# Mutating a minibinder against a Rickettsiella Hpt domain protein

The target is an Hpt domain protein from Rickettsiella.

Target sequence: MEKDRPTLAIINLDLDKEFTKDSYKLLRELLQHFIKEVPEFQKEINHAFQDKEKQKLNDQLHKLTGSCLYCGLDRLKTSLLLLKAAINENNYDRNLLDDLNQEMKNAKEEAKNFIVIASTVGTKQSRK

Starting binder sequence: MTIAELKQRLRELKAERLGIAFPIANLGLSDEQFDRKFARHEEVSAMIRETRRELREAEAAAQ

Predicted complex (target, then binder):
């Protein structure tokens, strides 16, 4: 089965010819964990933003950035860093929060699509 | 660099990058600590991309 789609932001992290089933399973597990955590990240980030709880907001932005580094979520990472920079200047820019919320939804959807594709690959090759 | 040396460099860079991501995701870093670790993570990622390109070129030349 040929894949002509653009590389998902999640897949772009060094999936090359050395990718094994065990590595693929690990990435799938990391993405499943990310998908499960996104609602809590959204809740905590938006609440801390509304109440201008700068330290709590930064803690969540740092941790979600770390998750993006594990999973290769480059677009979400970029949105996180833009908001972090604004908050460090005490600029609670609602447009940056709205962009981050949209990118969390986008990353969650892309992660779900990757897991569906990964499940198909994981069951392949009974025909050989 | 040889193909074997490039592959070893990739393994070392990937290990370094993982060692950077753990503290970011799991520890309460100060803003300064986060910025330093994140900048290094991005730098290593660029090195990985460059080393992959070099490896592909070396493999193609060896065919």
């Amino acid at each position: 089965m040929e894949k002509d789609r653009p590389t998902l932001a999640i897949i772009n992290l060094d999936l090359d010819k050395e990718f094994t089933k065990d590595s693929y399973k690990l990435l799938r597990e990391l993405l499943q964990h990310f998908i499960k955590e996104v609602p809590e990240f959204q809740k905590e980030i938006n609440h801390a933003f509304q109440d201008k709880e700068k330290q709590k907001l930064n803690d969540q932005l740092h941790k979600l950035t770390g998750s993006c580094l594990y999973c290769g979520l480059d677009r979400l990472k970029t949105s996180l860093l833009l908001l972090k920079a604004a908050i460090n200047e005490n600029n609670y820019d609602r447009n940056l929060l709205d962009d981050l919320n949209q990118e969390m939804k986008n990353a969650k959807e892309e992660a779900k699509n990757f897991i569906v594709i990964a499940s198909t690959v994981g069951t392949k090759q009974s025909r050989k | 660099m040889t193909i074997a040396e490039l592959k070893q460099r990739l393994r070392e860079l990937k290990a370094e990058r993982l060692g950077i991501a753990f503290p970011i995701a799991n520890l309460g870093l100060s803003d300064e600590q986060f910025d330093r670790k994140f900048a290094r993570h991005e730098e290593v990622s660029a090195m990985i991309r460059e080393t992959r390109r070099e490896l592909r070129e070396a493999e193609a030349a060896a065919q």

All structures and binding changes described here are computational predictions, not experimental observations.

## 1. Glu42 to Tyr

Glu42, in the binder's second helix, formed a salt bridge with target Lys77. In terms of predicted binding, mutating it to Tyr was a large step backward from the starting design, which remained the current lead. The variant could not be placed reliably on the target. A neutral, bulky ring is probably a poor substitute for a carboxylate facing a lysine.

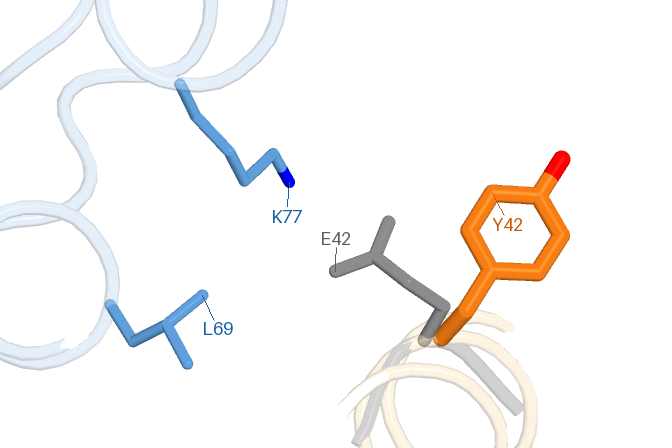
Glu42 to Tyr, overlaid on the earlier pose near target Leu69 and Lys77, with the old side chain gray, the new one orange and target residues blue. Each close-up shows one of several predicted models, with close polar atoms joined by dashes; only those that persist from model to model count as bonds in the text.

## 2. Ala21 to Trp and Glu42 to Asp

Ala21, in the binder's first helix, lay against target Tyr70, while Glu42 paired with target Lys77. Compared with the current lead, Trp21 and Asp42 produced much looser predicted binding, with no dependable binding arrangement. Trp may have overfilled a tight space, or the shorter Asp may have fallen short of the lysine.

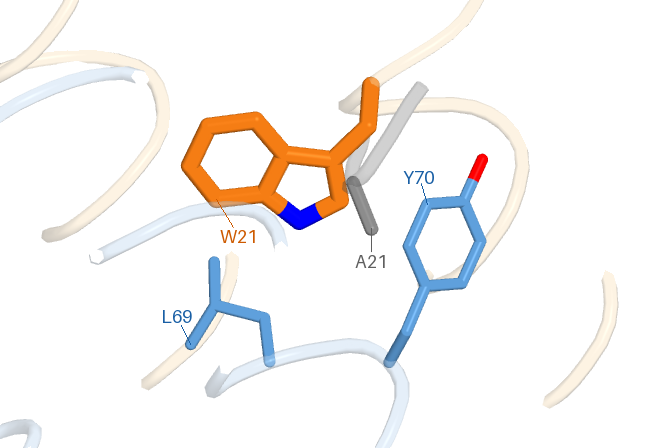
Ala21 to Trp, overlaid on the earlier pose beside target Leu69 and Tyr70.

## 3. Arg17 to Met and Phe34 to Ser

Binder Arg17, in the first helix, made a salt bridge with target Asp14. Binder Phe34, in the second, rested on target His62, Thr65, Leu81 and Lys84. With Met17 and Ser34, predicted affinity decreased sharply relative to the current lead, and the variant's position became uncertain. Losing either the positive charge or the broad aromatic surface could have been responsible.

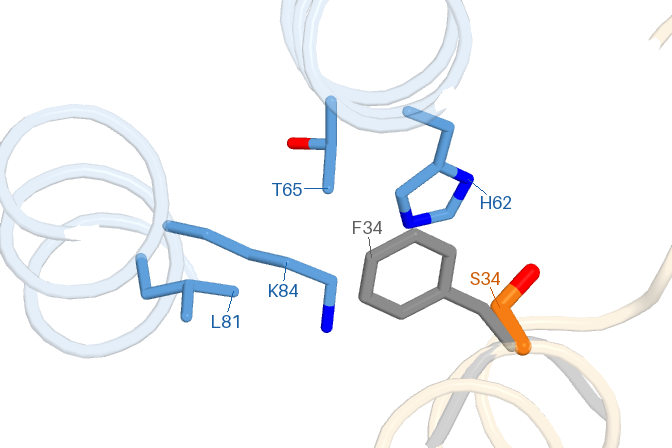
Phe34 to Ser, overlaid on the earlier pose among target His62, Thr65, Leu81 and Lys84.

## 4. Arg17 to His and Phe34 to Asn

The same binder residues, Arg17 at target Asp14 and Phe34 on the patch around target Leu81, became His and Asn. Modelled engagement of the target waned greatly against the current lead, and no trustworthy complex emerged. His is short and mostly uncharged, and Asn is small and polar, so probably neither reproduced the original contact.

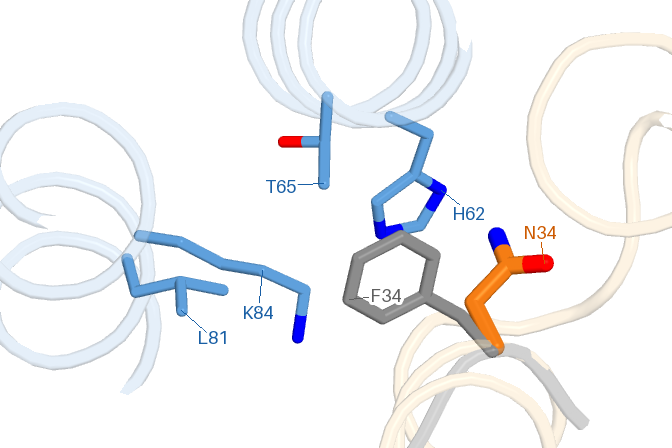
Phe34 to Asn, overlaid on the earlier pose with target His62, Thr65, Leu81 and Lys84.

## 5. Arg17 to Lys and Arg52 to Lys

Binder Arg17 and Arg52, one from each helix, both formed salt bridges with target Asp14. Applied to the current lead, mutating both to Lys was predicted to strongly disfavor binding, and the placement was unreliable. Charge was preserved, so arginine's reach or its forked hydrogen-bonding tip may have mattered at one position or both.

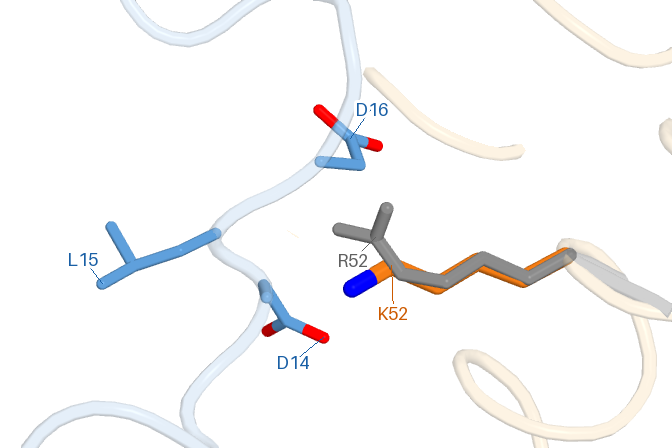
Arg52 to Lys, overlaid on the earlier pose near target Asp14, Leu15 and Asp16.

## 6. Lys14 to Arg, Phe38 to Gln and Arg52 to Phe

Binder Lys14 and Arg52 both contacted target Asp14, while Phe38, in the second helix, covered target Thr65, Leu69, Lys77 and Leu81. For predicted binding, the variant with Arg14, Gln38 and Phe52 fell far behind the current lead. Its contacts could not be assigned with confidence. A polar amide facing leucines and a nonpolar ring facing an aspartate were both plausible mismatches.

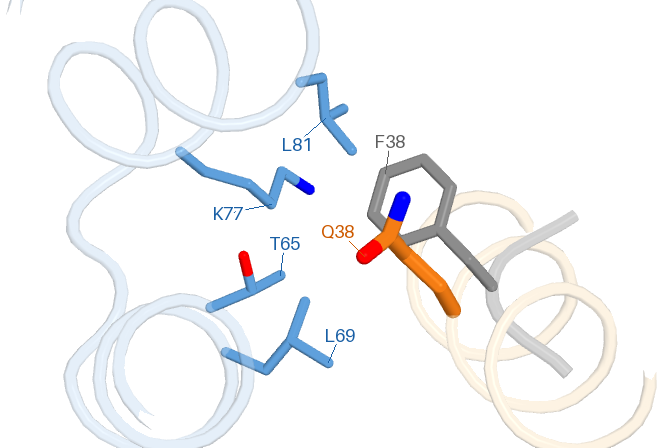
Phe38 to Gln, with target Thr65, Leu69, Lys77 and Leu81.

## 7. Arg17 to Ile

Binder Arg17, a salt-bridge partner of target Asp14, was mutated alone to Ile. This produced far looser computed binding than the current lead and left the binder's position in doubt. Ile cannot pair with an acid, and every variant that replaced Arg17 had fared badly, suggesting that this design depended on the arginine itself.

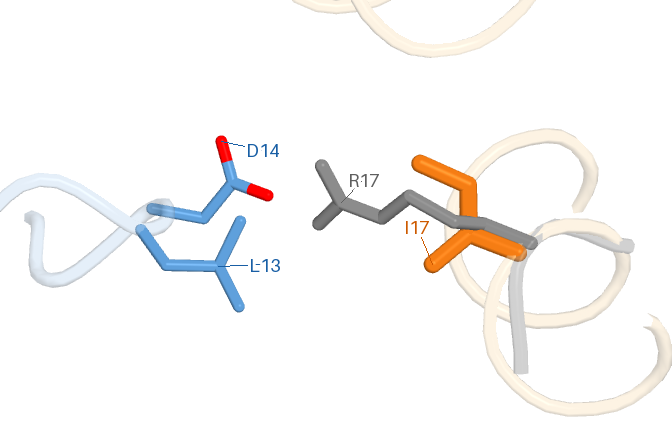
Arg17 to Ile, overlaid on the earlier pose next to target Leu13 and Asp14.

## 8. His41 to Val

His41, in the binder's second helix, leaned on target Leu69. With Val there, predicted affinity dropped steeply relative to the current lead, and no credible binding geometry was found. Although more hydrophobic, Val is shorter and less suited to helices, so it may have failed to reach the leucine.

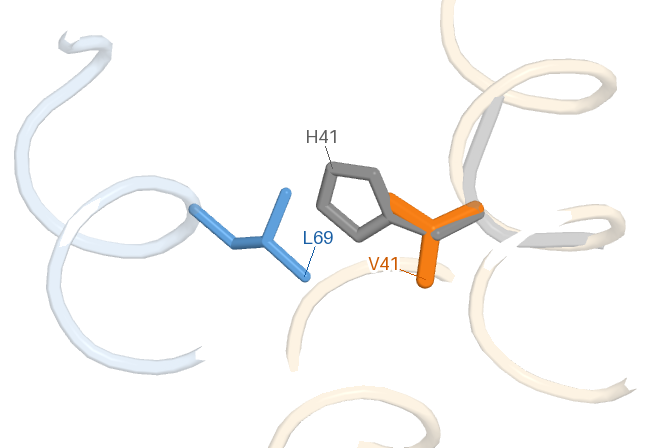
His41 to Val, overlaid on the earlier pose beside target Leu69.

## 9. Ala21 to Gly

Mutating binder Ala21 to Gly removed the methyl group that met target Tyr70. Predicted engagement weakened compared with the current lead, and the arrangement of the complex was uncertain. Gly probably left a gap against the ring and made the first helix less stable.

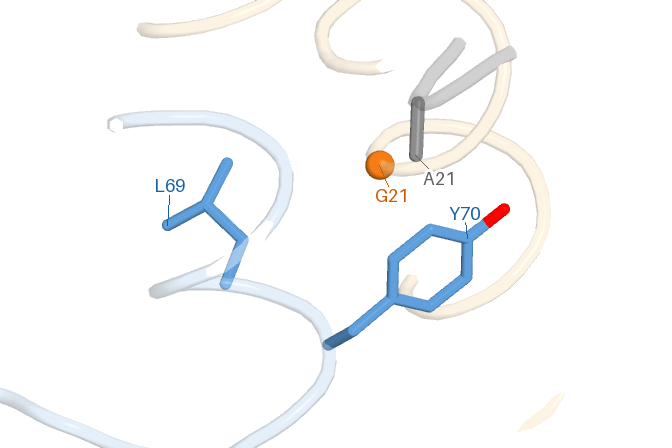
Ala21 to Gly, with target Leu69 and Tyr70.

## 10. Gln33 to Glu and Phe38 to Leu

In the binder's second helix, Gln33 had no lasting target contact, while Phe38 touched target Thr65, Leu69, Lys77 and Leu81. Applied to the current lead, Glu33 and Leu38 were predicted to favor binding, and this variant became the new lead.

Glu33 stayed clear of the target, and Leu38 kept only the contacts with target Leu69 and Leu81. Binder Ile24 also lost touch with target Gly66. A compact aliphatic side chain may fit the leucines better than a ring, although its effect could not be separated from that of Glu33.

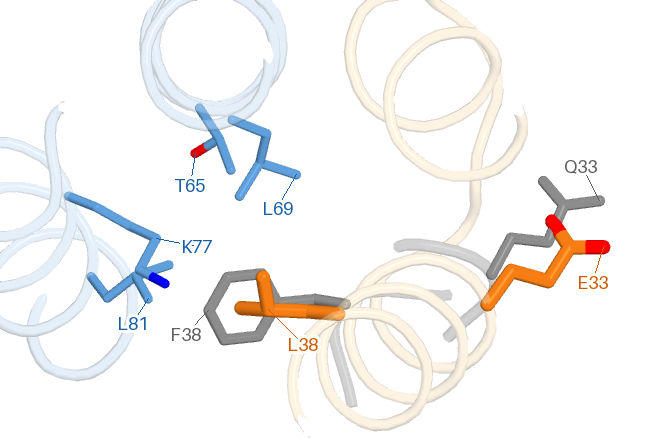
Phe38 to Leu and Gln33 to Glu, with target Thr65, Leu69, Lys77 and Leu81.

## 11. Ile24 to Leu and Arg56 to Leu

Ile24, in the binder's first helix, sat against target Thr65 and Leu69, while Arg56, in the second, made no steady contact. In predicted binding, mutating both to Leu was a major step backward from the current lead. Leu24 only grazed target His62, Lys63, Gly66 and Leu69, and Leu56 remained unengaged. Shifting the branch point at position 24 may have spoiled a close fit, though losing Arg56 could also have contributed.

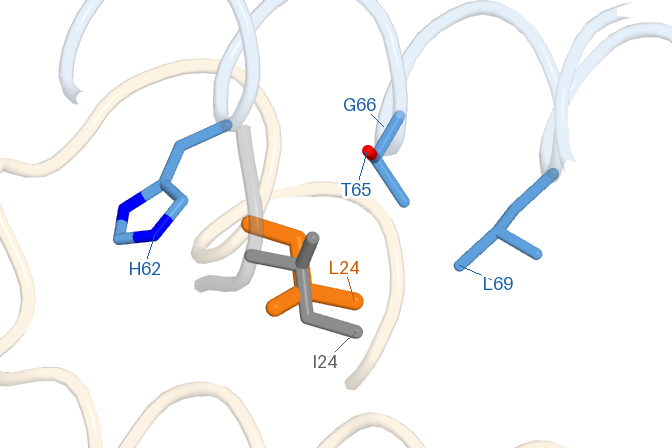
Ile24 to Leu, with target His62, Thr65, Gly66 and Leu69.

## 12. Asn26 to Ala and Arg52 to Gln

Binder Asn26, at the end of the first helix, had no persistent target contact. Binder Arg52 lay against target Asp14, forming a salt bridge and a hydrogen bond to its backbone. Ala26 and Gln52 produced looser predicted binding than the current lead. Ala26 gained no contact, and Gln52 merely brushed Asp14, so the lost charge pairing was the likelier cause.

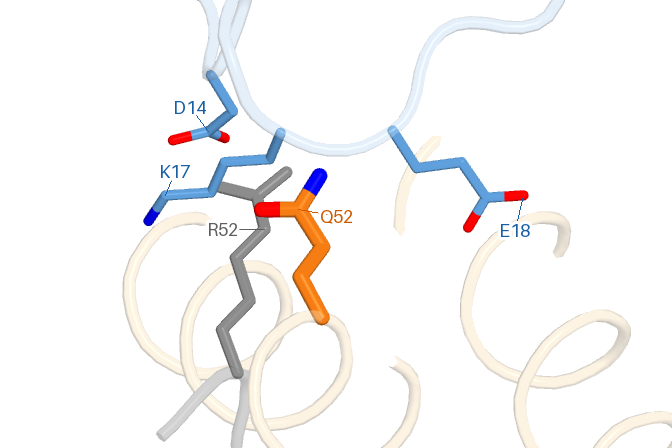
Arg52 to Gln, near target Asp14, Lys17 and Glu18.

## 13. Leu27 to Gly

Leu27, in the loop between the binder's helices, had no regular contact with the target. With Gly there, predicted affinity increased relative to the current lead, and the mutation was carried forward.

Gly27 lightly touched target Asp59 and Lys63. Binder Asp31 gained a hydrogen bond to target His62, and binder Ile24 shifted from target Thr65 to Gly66. Glycine allows backbone angles that other residues resist, which may have let the loop settle closer.

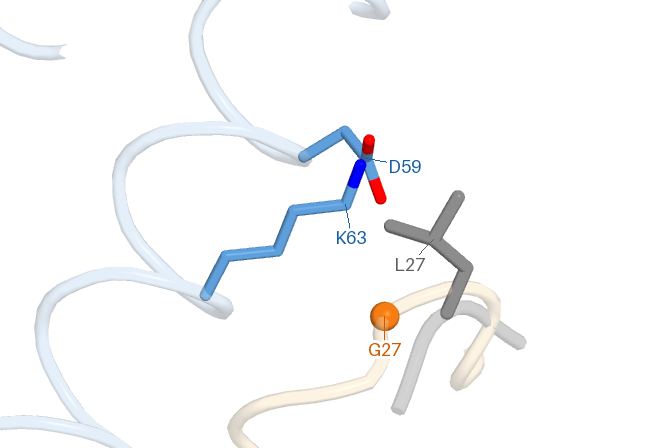
Leu27 to Gly, with target Asp59 and Lys63.

## 14. Lys14 to Arg, Leu29 to Val and Phe34 to His

Binder Lys14 touched target Asp14, loop residue Leu29 skimmed target His62, and Phe34 spanned target His62, Thr65, Leu81 and Lys84. With Arg14, Val29 and His34, modelled engagement waned greatly compared with the current lead.

Arg14 moved onto target Phe19, Val29 still skimmed His62, and His34 retained only His62. Binder Asp31 lost its hydrogen bond to target Asn58. The smaller, more polar ring at 34 was a likely culprit, though it was not tested alone.

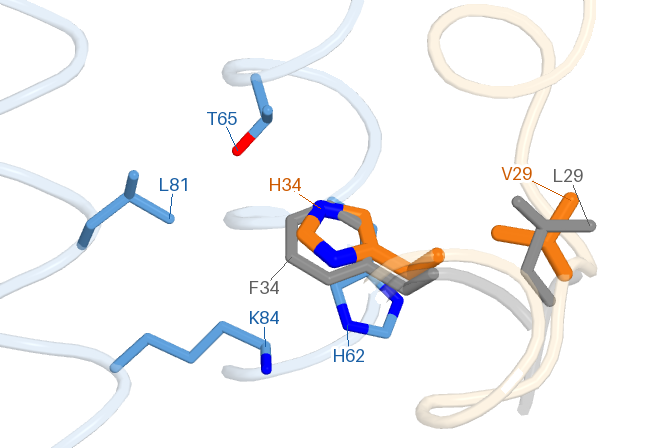
Phe34 to His and Leu29 to Val, with target His62, Thr65, Leu81 and Lys84.

## 15. Ile3 to Arg, Asp31 to Glu and Arg52 to Lys

Binder Ile3 made no steady target contact. Asp31, early in the second helix, hydrogen-bonded to target Asn58 and His62 and paired with target Lys84, while Arg52 paired with target Asp14. Together, Arg3, Glu31 and Lys52 were predicted to be roughly binding-neutral, so the current lead was kept.

Arg3 stayed unengaged, Glu31 held His62 and Lys84 but not Asn58, and Lys52 kept the salt bridge. Binder Ile24 regained target Thr65. Conserving charge appeared sufficient at 31 and 52, which points toward Lys17 as the problem in variant 5, although the backgrounds differed.

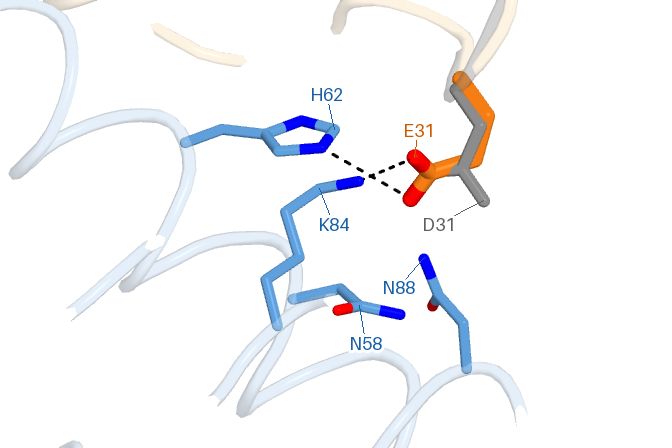
Asp31 to Glu, with target Asn58, His62, Lys84 and Asn88.

## 16. Glu12 to Asp, Pro23 to Glu and Asn26 to Asp

In the binder's first helix, Glu12 and Pro23 had no stable target contacts, and Asn26 just reached target Lys63. In terms of predicted binding, Asp12, Glu23 and Asp26 were an improvement over the current lead, and all were carried forward.

Their own contacts were essentially unchanged. Binder Arg52 gained a salt bridge with target Asp16, while binder Asp31 lost its bond to target Asn58. The contacts did not clearly explain the gain; removing a helical proline or adding negative charge near Lys63 may have helped.

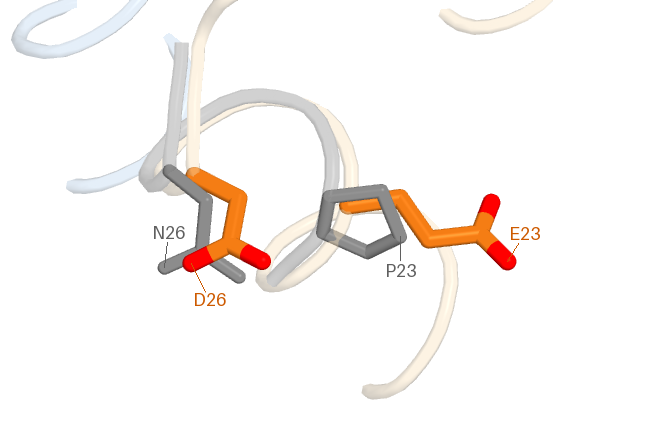
Asn26 to Asp and Pro23 to Glu, with no target residue close enough to draw.

## 17. Ala25 to Val and Leu29 to His

Ala25, in the binder's first helix, nestled against target Gly66 and Tyr70, and loop residue Leu29 grazed target His62. Compared with the current lead, Val25 and His29 produced weaker predicted binding.

Both kept those contacts, and binder Asp35 gained a salt bridge with target Lys84, but binder Arg52 lost its bridge to target Asp16. Val may have crowded the close approach to Gly66, though the contacts left the cause unclear.

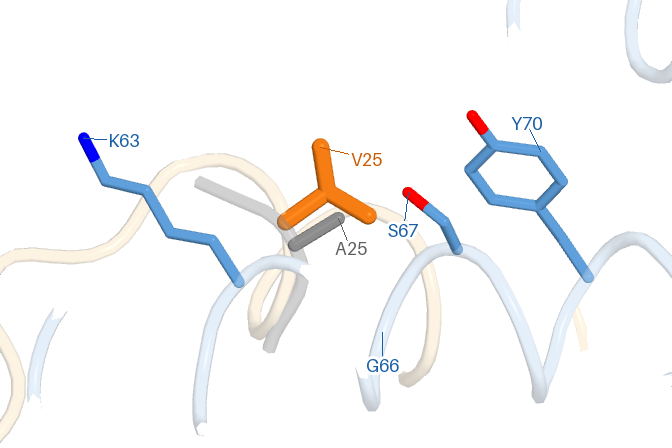
Ala25 to Val, with target Lys63, Gly66, Ser67 and Tyr70.

## 18. Asp31 to Asn and Asp35 to Glu

Binder Asp31 hydrogen-bonded to target His62 and formed a salt bridge with target Lys84, which binder Asp35, a helical turn away, only brushed. With Asn31 and Glu35, predicted affinity roughly matched the current lead, which stayed in place. Asn31 hydrogen-bonded to both target residues, and the longer Glu35 took over the salt bridge, probably offsetting the charge lost at 31.

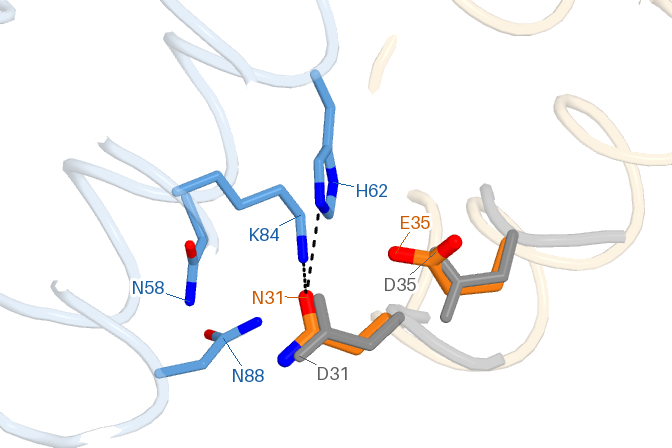
Asp31 to Asn and Asp35 to Glu, with target Asn58, His62, Lys84 and Asn88.

## 19. Phe34 to Met

Binder Phe34, lying across target His62, Thr65, Leu81 and Lys84, was mutated alone to Met. Predicted engagement declined relative to the current lead.

Met34 reached only His62 and Thr65. Binder Leu38 lost target Leu69 and Leu81, although binder Ile24 regained Thr65. Hydrophobicity alone seemed insufficient: the broad, rigid phenyl ring probably both filled this patch and kept its neighbor seated.

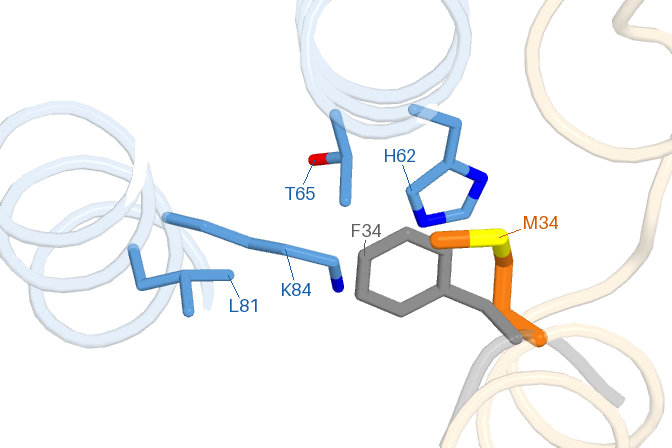
Phe34 to Met, with target His62, Thr65, Leu81 and Lys84.

## The resulting design and what the target wants

The best design was variant 16, with far better predicted binding than the start and a confidently modelled interface. It carried Glu12 to Asp, Pro23 to Glu, Asn26 to Asp, Leu27 to Gly, Gln33 to Glu and Phe38 to Leu.

Final binder sequence: MTIAELKQRLRDLKAERLGIAFEIADGGLSDEEFDRKLARHEEVSAMIRETRRELREAEAAAQ

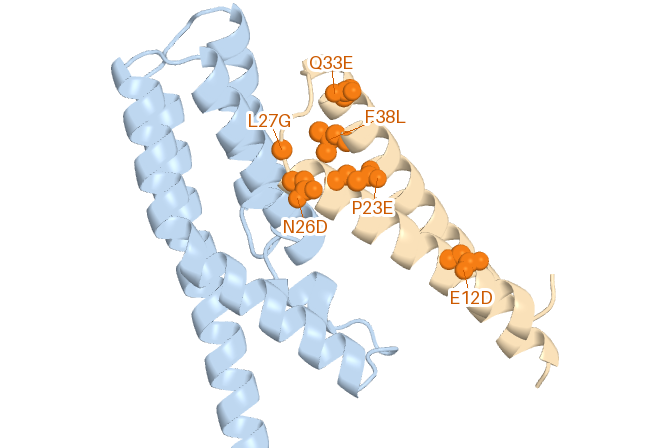
The whole final complex, with the target pale blue, the binder pale orange and side chains that differ from the start as orange spheres.

The predictions favored a closely fitted, largely nonpolar center. Binder Ala21, Ile24 and Ala25 lay along target Gly66, Leu69 and Tyr70, with binder Phe22 against target Leu30 and Tyr70. Binder Phe34 covered target His62, Thr65, Leu81 and Lys84, Leu38 met target Leu69 and Leu81, and His41 also met Leu69. In the loop, they favored Gly27, whose neighbor Gly28 made a backbone hydrogen bond to target Asp59.

Around this center, they favored complementary charges: an acid at binder position 31 or 35 for target Lys84, a hydrogen-bonding side chain at 31 for target His62, and basic residues at 14 and 52 facing target Asp14 and Asp16. Arg17 and Glu42 are worth keeping, since replacing them fared badly early on, although neither was among the final contacts.

The predictions argued against replacing Phe34, shrinking Ala21 or putting Val at 41. Less certainly, because other mutations came along, they also disfavored larger residues at 21 and 25, Leu at 24, a polar residue at 38 and a neutral one at 52.